# Editing a minibinder against an Actinomycetota DsbA family protein

The target was a DsbA family protein from Actinomycetota, possibly a single domain of it. Members of this family typically catalyse disulfide formation through a CxxC motif.

Target sequence: MSAERLGSAPLPALRPEDHVRGPADGRLVVVYADFECPFCAAVEVRLRDLPLRIAFRHFPVTTSHPRAMAAACAAEAAHRQGAFWAMHDALFADQGRLDDPHLWARAERLGLDAAAFDADRRSEAVHARVSGDFRTGIRAGVVTTPTLFVDGHRHSGRPSAELWALLA

Starting binder, 82 residues: GAAERRLKIDTFELVLQYFEEDVHPDDEDLLEDIRRHKGKLRALAARPADDPALDRPIPILLERVRALAREARRLAEARARQ

This is the structural model for those sequences.
Amino acid sequence: MSAERLGSAPLPALRPEDHVRGPADGRLVVVYADFECPFCAAVEVRLRDLPLRIAFRHFPVTTSHPRAMAAACAAEAAHRQGAFWAMHDALFADQGRLDDPHLWARAERLGLDAAAFDADRRSEAVHARVSGDFRTGIRAGVVTTPTLFVDGHRHSGRPSAELWALLA
Amino acid sequence: GAAERRLKIDTFELVLQYFEEDVHPDDEDLLEDIRRHKGKLRALAARPADDPALDRPIPILLERVRALAREARRLAEARARQ
């Protein structure tokens, strides 16, 4: 069941705090994803090559992925220094290296203030931001990663060929 | 594949944990439903992830988790209107 109508369930509306990239007039795709999920990495690579307006929301599946929360917090810490998407891409590019030294090394390669990055990724505020995204996903019916919301429809798991054709 | 099925099972566990902790304690019927579905999920989680018998109960649980999410949202909206 990869595409479902959203009967009484709310569509996730964009918020000012959402991480958005791509052309402002592009078709909007809201993505709930987990940095340790290999299906998410594959989807993110394909989405990046399309002229889409992409909003990213955290959905760390901590029952499967022991580093997913830490990686999400690293992306938010990088966001505080203007580097959300650079860190986002760096995390998906090497999902086997999400331990603390490798998160630090990414911040250094991106030219971030590494001490501020390290403090921010451990802060309650960053954790609350990630948990807030997770709660919006739960309320919108997210039950696996990735989940994409496109044109009022929820697409759970690996996107179908029909969805990819729509997005091209 | 087996990896995708395992991710779904683990995600369902996380979703049900969230609802059990977040639902208002006076919503006793919803809490009972959540706990019952956690038991069904725990039984599925005890089976090997590559067991093809998981293909049948997983879509059923998915629909039930989504129904619980819809009910939780309706109750939260009703409380917010007060």

The site consisted largely of target loops, notably F59 to H65 and G141 to T145. Around them lay the target's C37 and F39, a helix bearing F134, R135, I138 and R139, and a strand bearing R154 and S156. The binder faced this surface with helices 1 and 3.

All structures and outcomes here came from computed predictions, not from measurements. Each mutant was compared with the parent sequence, meaning the best design up to that point.

## D10S/R73E

Binder D10, in helix 1, hydrogen-bonded to target T63 and S64, while R73, in helix 3, rested against target P10. Built from the starting sequence, D10S/R73E was predicted to be the stronger binder and became the parent sequence.

Serine preserved the hydrogen bonds, and E73 grazed target I138 and R139. An acid may have suited the neighbourhood of R139 better than an arginine, but neither edit was tested alone.

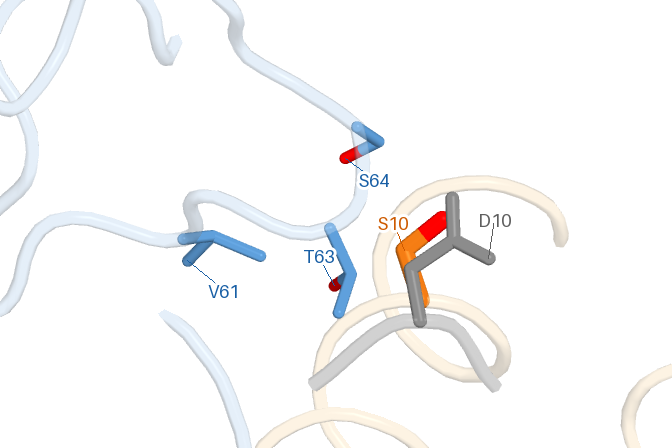
D10S, with the old side chain in gray, the new one in orange, and target V61, T63 and S64 in blue. The close-ups each come from a single predicted structure, whose polar contacts are dashed; the text follows the consensus of the predictions, so the two can differ.

## E4W

Binder E4, early in helix 1, lay against target F39 and formed a salt bridge with target R158. E4W probably left the binder holding the target less tightly, by prediction, and was dropped.

Tryptophan touched target F39, G157 and R158, but its added surface may not have repaid the lost charge pair.

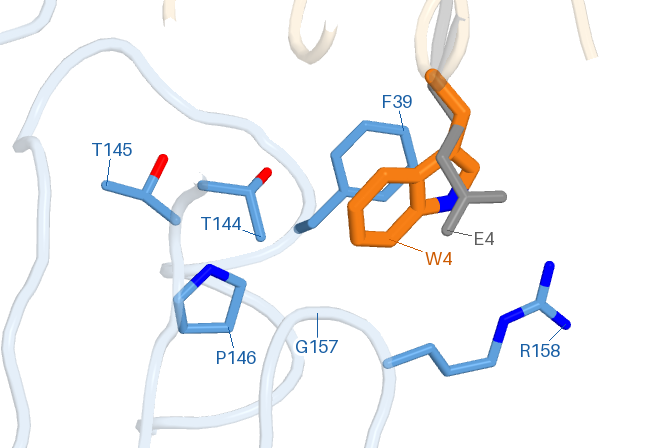
E4W beside target F39, G157 and R158.

## T11I/R66Y

In helix 1, binder T11 contacted target V143 and T144. In helix 3, R66 touched target V143, paired with the target's E4 and hydrogen-bonded to its S156. Judged against the parent sequence, T11I/R66Y conferred greatly diminished predicted binding and was discarded.

Isoleucine additionally reached target F59 and V61. Tyrosine bonded to the backbone of target V142 but gave up arginine's polar partners. Either edit could have been costly.

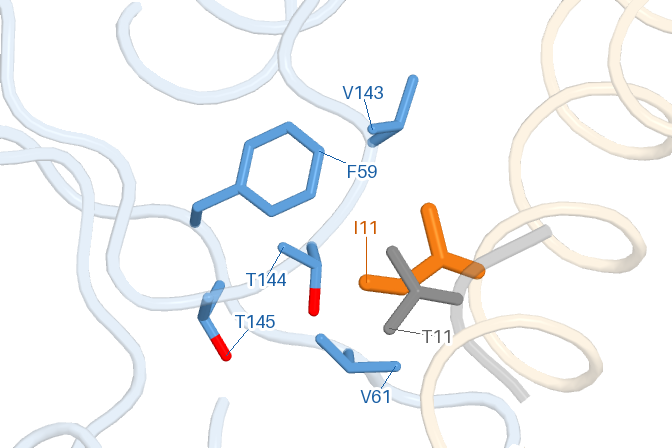
T11I among target F59, V61, V143 and T144.

## L7H/L62Q

Binder L7, in helix 1, sat against target F39 and V61, and L62, in helix 3, against target V143. The L7H/L62Q mutant was predicted to bind better, and both edits were carried forward.

Histidine kept leucine's partners, added target C37, and hydrogen-bonded to the backbone and side chain of target T145. Q62 stayed on V143, and binder R66 settled against target R154. The new hydrogen bonds offered a plausible explanation, although the edits were not separated.

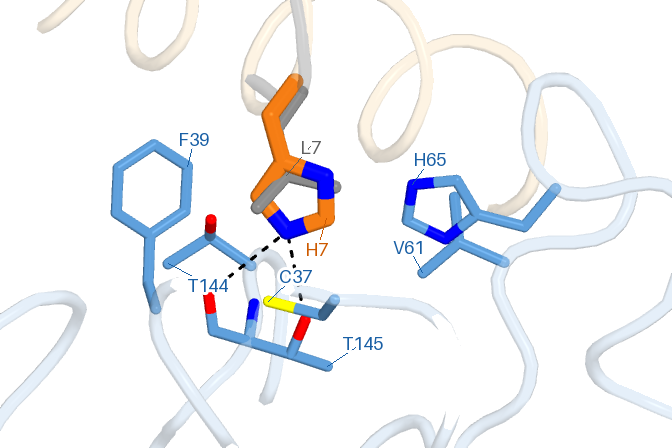
L7H with target C37, F39, V61 and T145.

## T11I

This edit changed only binder T11, which nestled against target V61, V143 and T144. When T11I was introduced, the modelled complex was far weaker, so threonine stayed.

Isoleucine added contact with target T145, but binder H7 lost its contact with target V61. Replacing a hydroxyl with an ethyl group may have crowded a spot suited to a small polar residue.

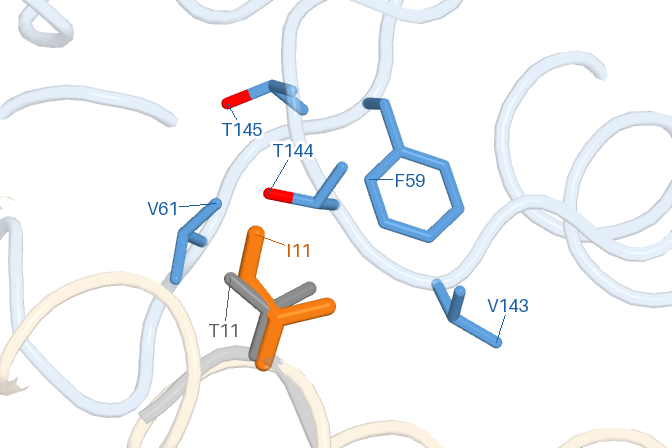
T11I facing target V61, V143, T144 and T145.

## F12W

Binder F12, in helix 1, leaned on target V143. Predicted binding after F12W was weaker, and the parent sequence stood.

Tryptophan gained a hydrogen bond to the V143 backbone, yet binder E13 parted from target T63, and binder R66 from target R154. The larger ring perhaps shifted how the helices sat.

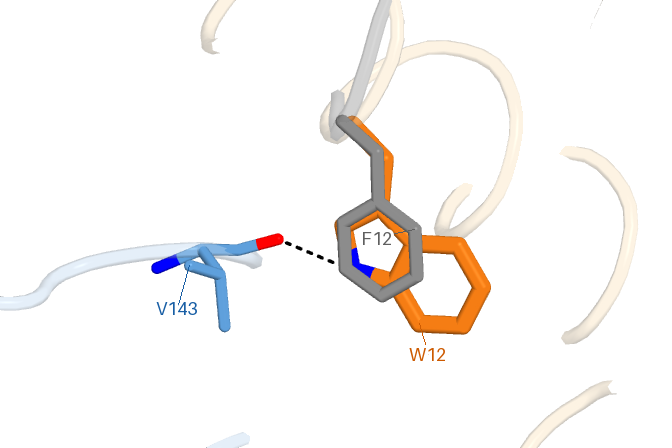
F12W next to target V143.

## E13H/Q62M

Binder E13, in helix 1, touched target T63, and Q62 touched target V143. Built from the parent sequence, E13H/Q62M was computed to be neither stronger nor weaker and was not kept.

Both new residues retained those partners, and binder S10 gained hydrogen bonds to target T63 and S64. The edited positions seemed tolerant of different chemistry, unless opposing effects cancelled.

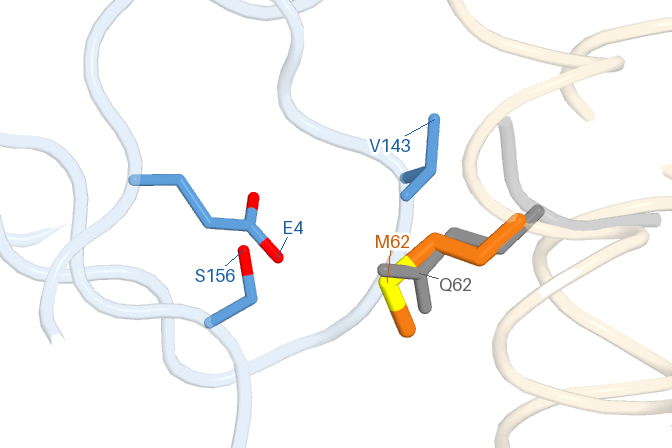
Q62M near target E4, V143 and S156.

## H7S

Binder H7 fitted against target C37, F39 and V61 while hydrogen-bonding to target T145. H7S was expected to leave the binder attached far less tightly, and histidine was retained.

Serine made no lasting contact with the target. Although it can form hydrogen bonds, it was presumably too short to reach T145 or fill the space.

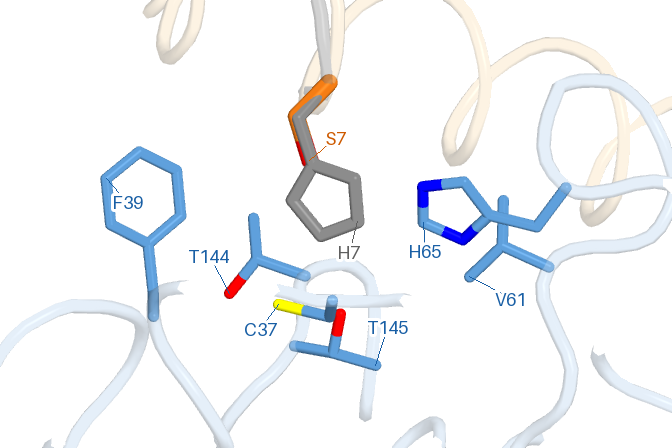
H7S with target C37, F39, V61 and T145.

## F12M

The ring of binder F12 still rested on target V143. Relative to the parent sequence, F12M conferred improved predicted binding and was adopted.

Methionine only brushed V143, while binder R66 gained contact with target G141. Taken with F12W, this suggested that a slimmer, flexible side chain let neighbouring residues sit better against the loop.

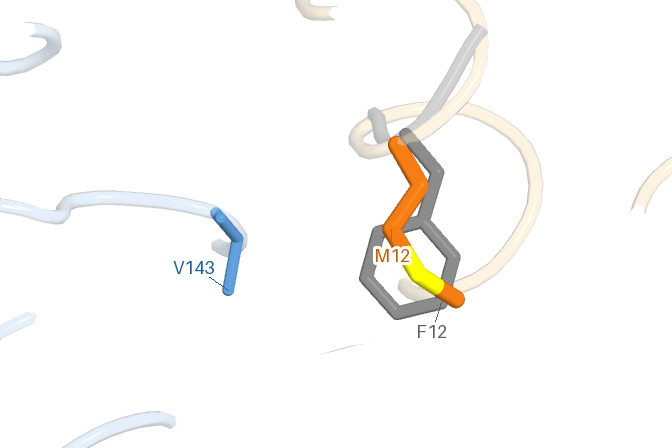
F12M next to target V143.

## E4Y/L14T

Binder E4 touched target F39, and L14, further along helix 1, met target V61, T63 and F134. The E4Y/L14T mutant was predicted to bind about as well and was set aside.

Tyrosine reached target M1 and bonded to the backbone of target R158. Threonine hydrogen-bonded to target T62 and T63, but binder H7 lost target V61. New polar contacts must repay the cost of shedding water, which may explain the lack of a net gain.

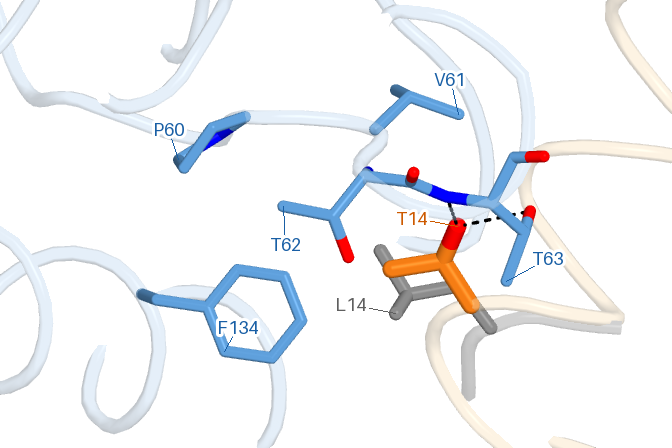
L14T among target V61, T62, T63 and F134.

## K8Y

Binder K8, in helix 1, only skimmed target V143 and T144. With K8Y introduced, the complex was about as tight by prediction, and lysine remained.

Tyrosine lay against T144, but this apparently peripheral contact added little.

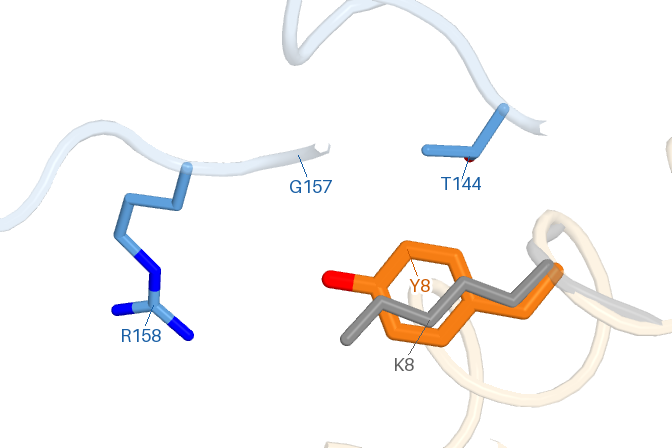
K8Y near target T144, G157 and R158.

## E4Y/H7V

Binder E4 and H7 both contacted target F39, with H7 also touching target C37 and V61 and bonding to T145. Computed binding after E4Y/H7V was much weaker, and neither edit was kept.

Tyrosine stayed on F39, whereas valine lost all of histidine's partners and touched only target S64. Because E4Y had been tolerated alongside L14T, the short, nonpolar valine was the likelier cause.

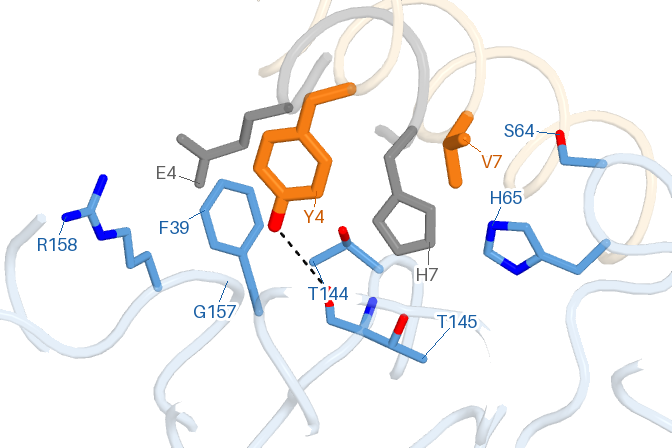
H7V and E4Y with target F39, S64, T145 and R158.

## F19L

Binder F19, late in helix 1, pressed on target I138. Made from the parent sequence, the F19L mutant was the stronger binder in the prediction and replaced it.

Leucine scarcely reached I138, while binder E73 formed a salt bridge with target R139. Removing the ring may have helped that pair approach, since leucine's own contacts did not explain the gain.

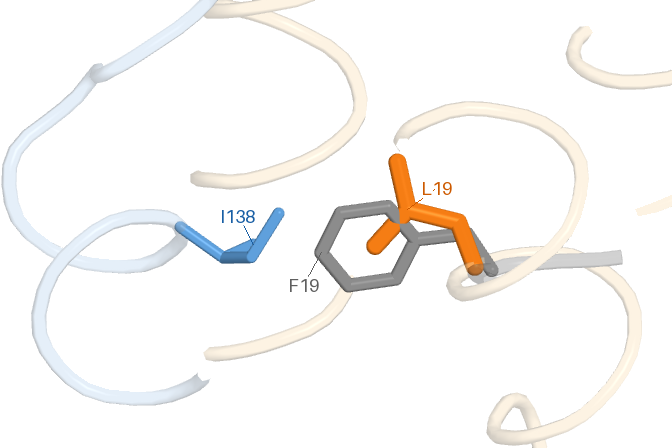
F19L beside target I138.

## H7Q/L14V

Binder H7 engaged target C37, F39, V61 and T145, and L14 engaged target V61, T63 and F134. H7Q/L14V was expected to leave binding about as tight, so the parent sequence was unchanged.

Glutamine kept C37, F39 and a hydrogen bond to T145, and valine kept leucine's partners. Unlike serine or valine at position 7, glutamine apparently had both the reach and the polarity to stand in for histidine.

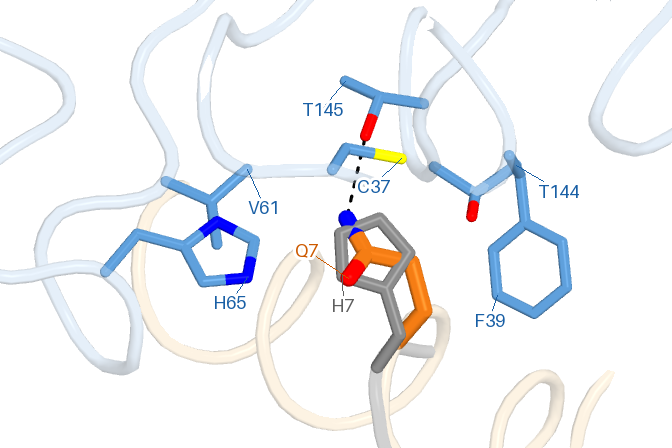
H7Q with target C37, F39 and T145.

## T11L

Binder T11 remained tucked against target V61, V143 and T144. Compared with the parent sequence, T11L conferred sharply diminished predicted binding and was rejected.

Leucine added target F59 and T145, but binder H7 lost target V61, and binder S10 lost hydrogen bonds to target T63 and S64. As with isoleucine, a larger hydrophobic residue seemed to gain contacts at its neighbours' expense.

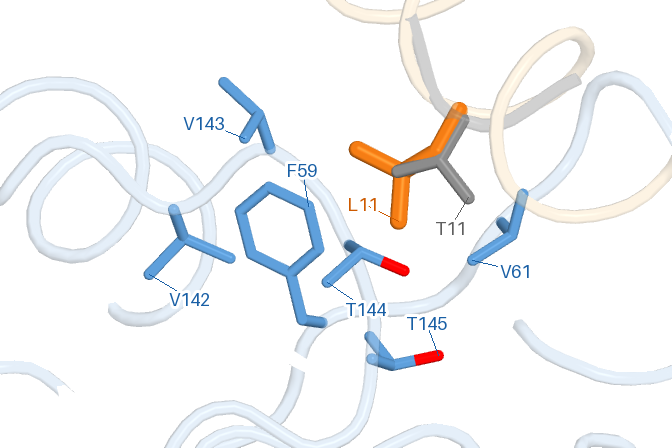
T11L among target F59, V61, V143, T144 and T145.

## L19H/R66K

Binder L19 lightly touched target I138. Binder R66 lay along target G141, V143 and R154, hydrogen-bonding to the G141 backbone and to target S156. The L19H/R66K mutant was predicted to bind worse and was not carried forward.

Histidine contacted I138, while lysine kept S156 but lost G141, and binder S10 also lost hydrogen bonds. Lysine's smaller charged group may have bridged the site less well, or a polar ring may have suited I138 poorly.

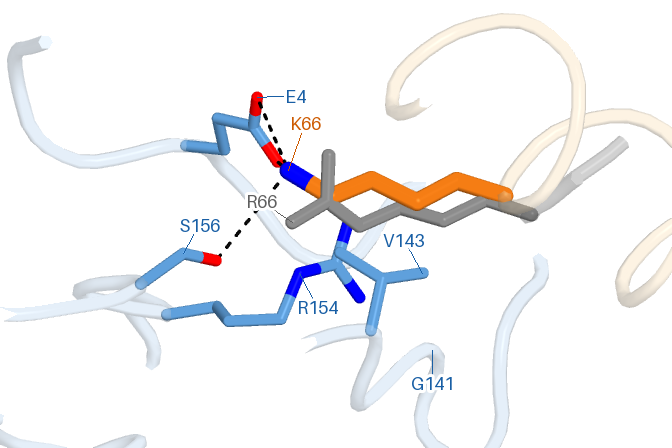
R66K with target G141, V143, R154 and S156.

## L7H/D10S/F12M/F19L/L62Q/R73E

The best design overall carried these six edits. It was predicted to bind far better than the start, with a confidently modelled interface.

Final sequence: GAAERRHKISTMELVLQYLEEDVHPDDEDLLEDIRRHKGKLRALAARPADDPALDRPIPILQERVRALAREAERLAEARARQ

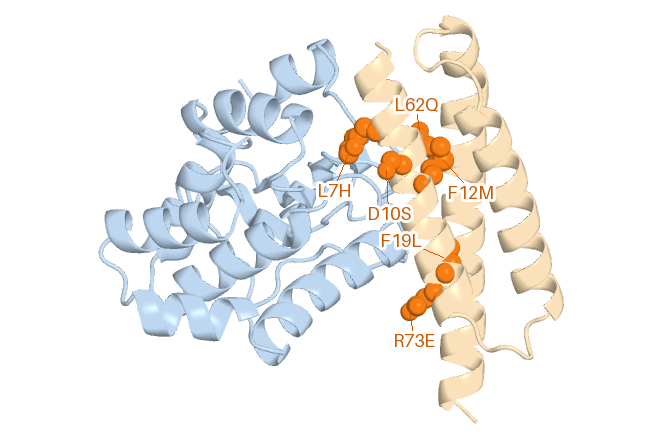
The final complex, with the target in pale blue, the binder in pale orange, and side chains that differ from the start as orange spheres.

## What this target wanted from a binder

The predictions favored an interface centred on binder helix 1. Position 7 needed a polar side chain long enough to touch target C37 and F39 and bond to T145, with histidine or apparently glutamine serving. Position 11 favored threonine, and positions 12 and 19 favored methionine and leucine over phenylalanine. Binder S10 bonded to target T63 and S64, binder E4 paired with target R158, and binder L14, V15 and Y18 covered the hydrophobic patch around target F134 and I138.

On helix 3, the favored design linked R66 to target G141 and S156 and paired E73 with target R139, although neither position was edited alone. Binder positions 8, 13, 14 and 62 appeared more forgiving.

The predictions argued against short side chains at binder position 7, larger hydrophobic ones at 11, and tryptophan at 4 or 12. Extra contact at one position tended not to help when it disturbed contacts nearby.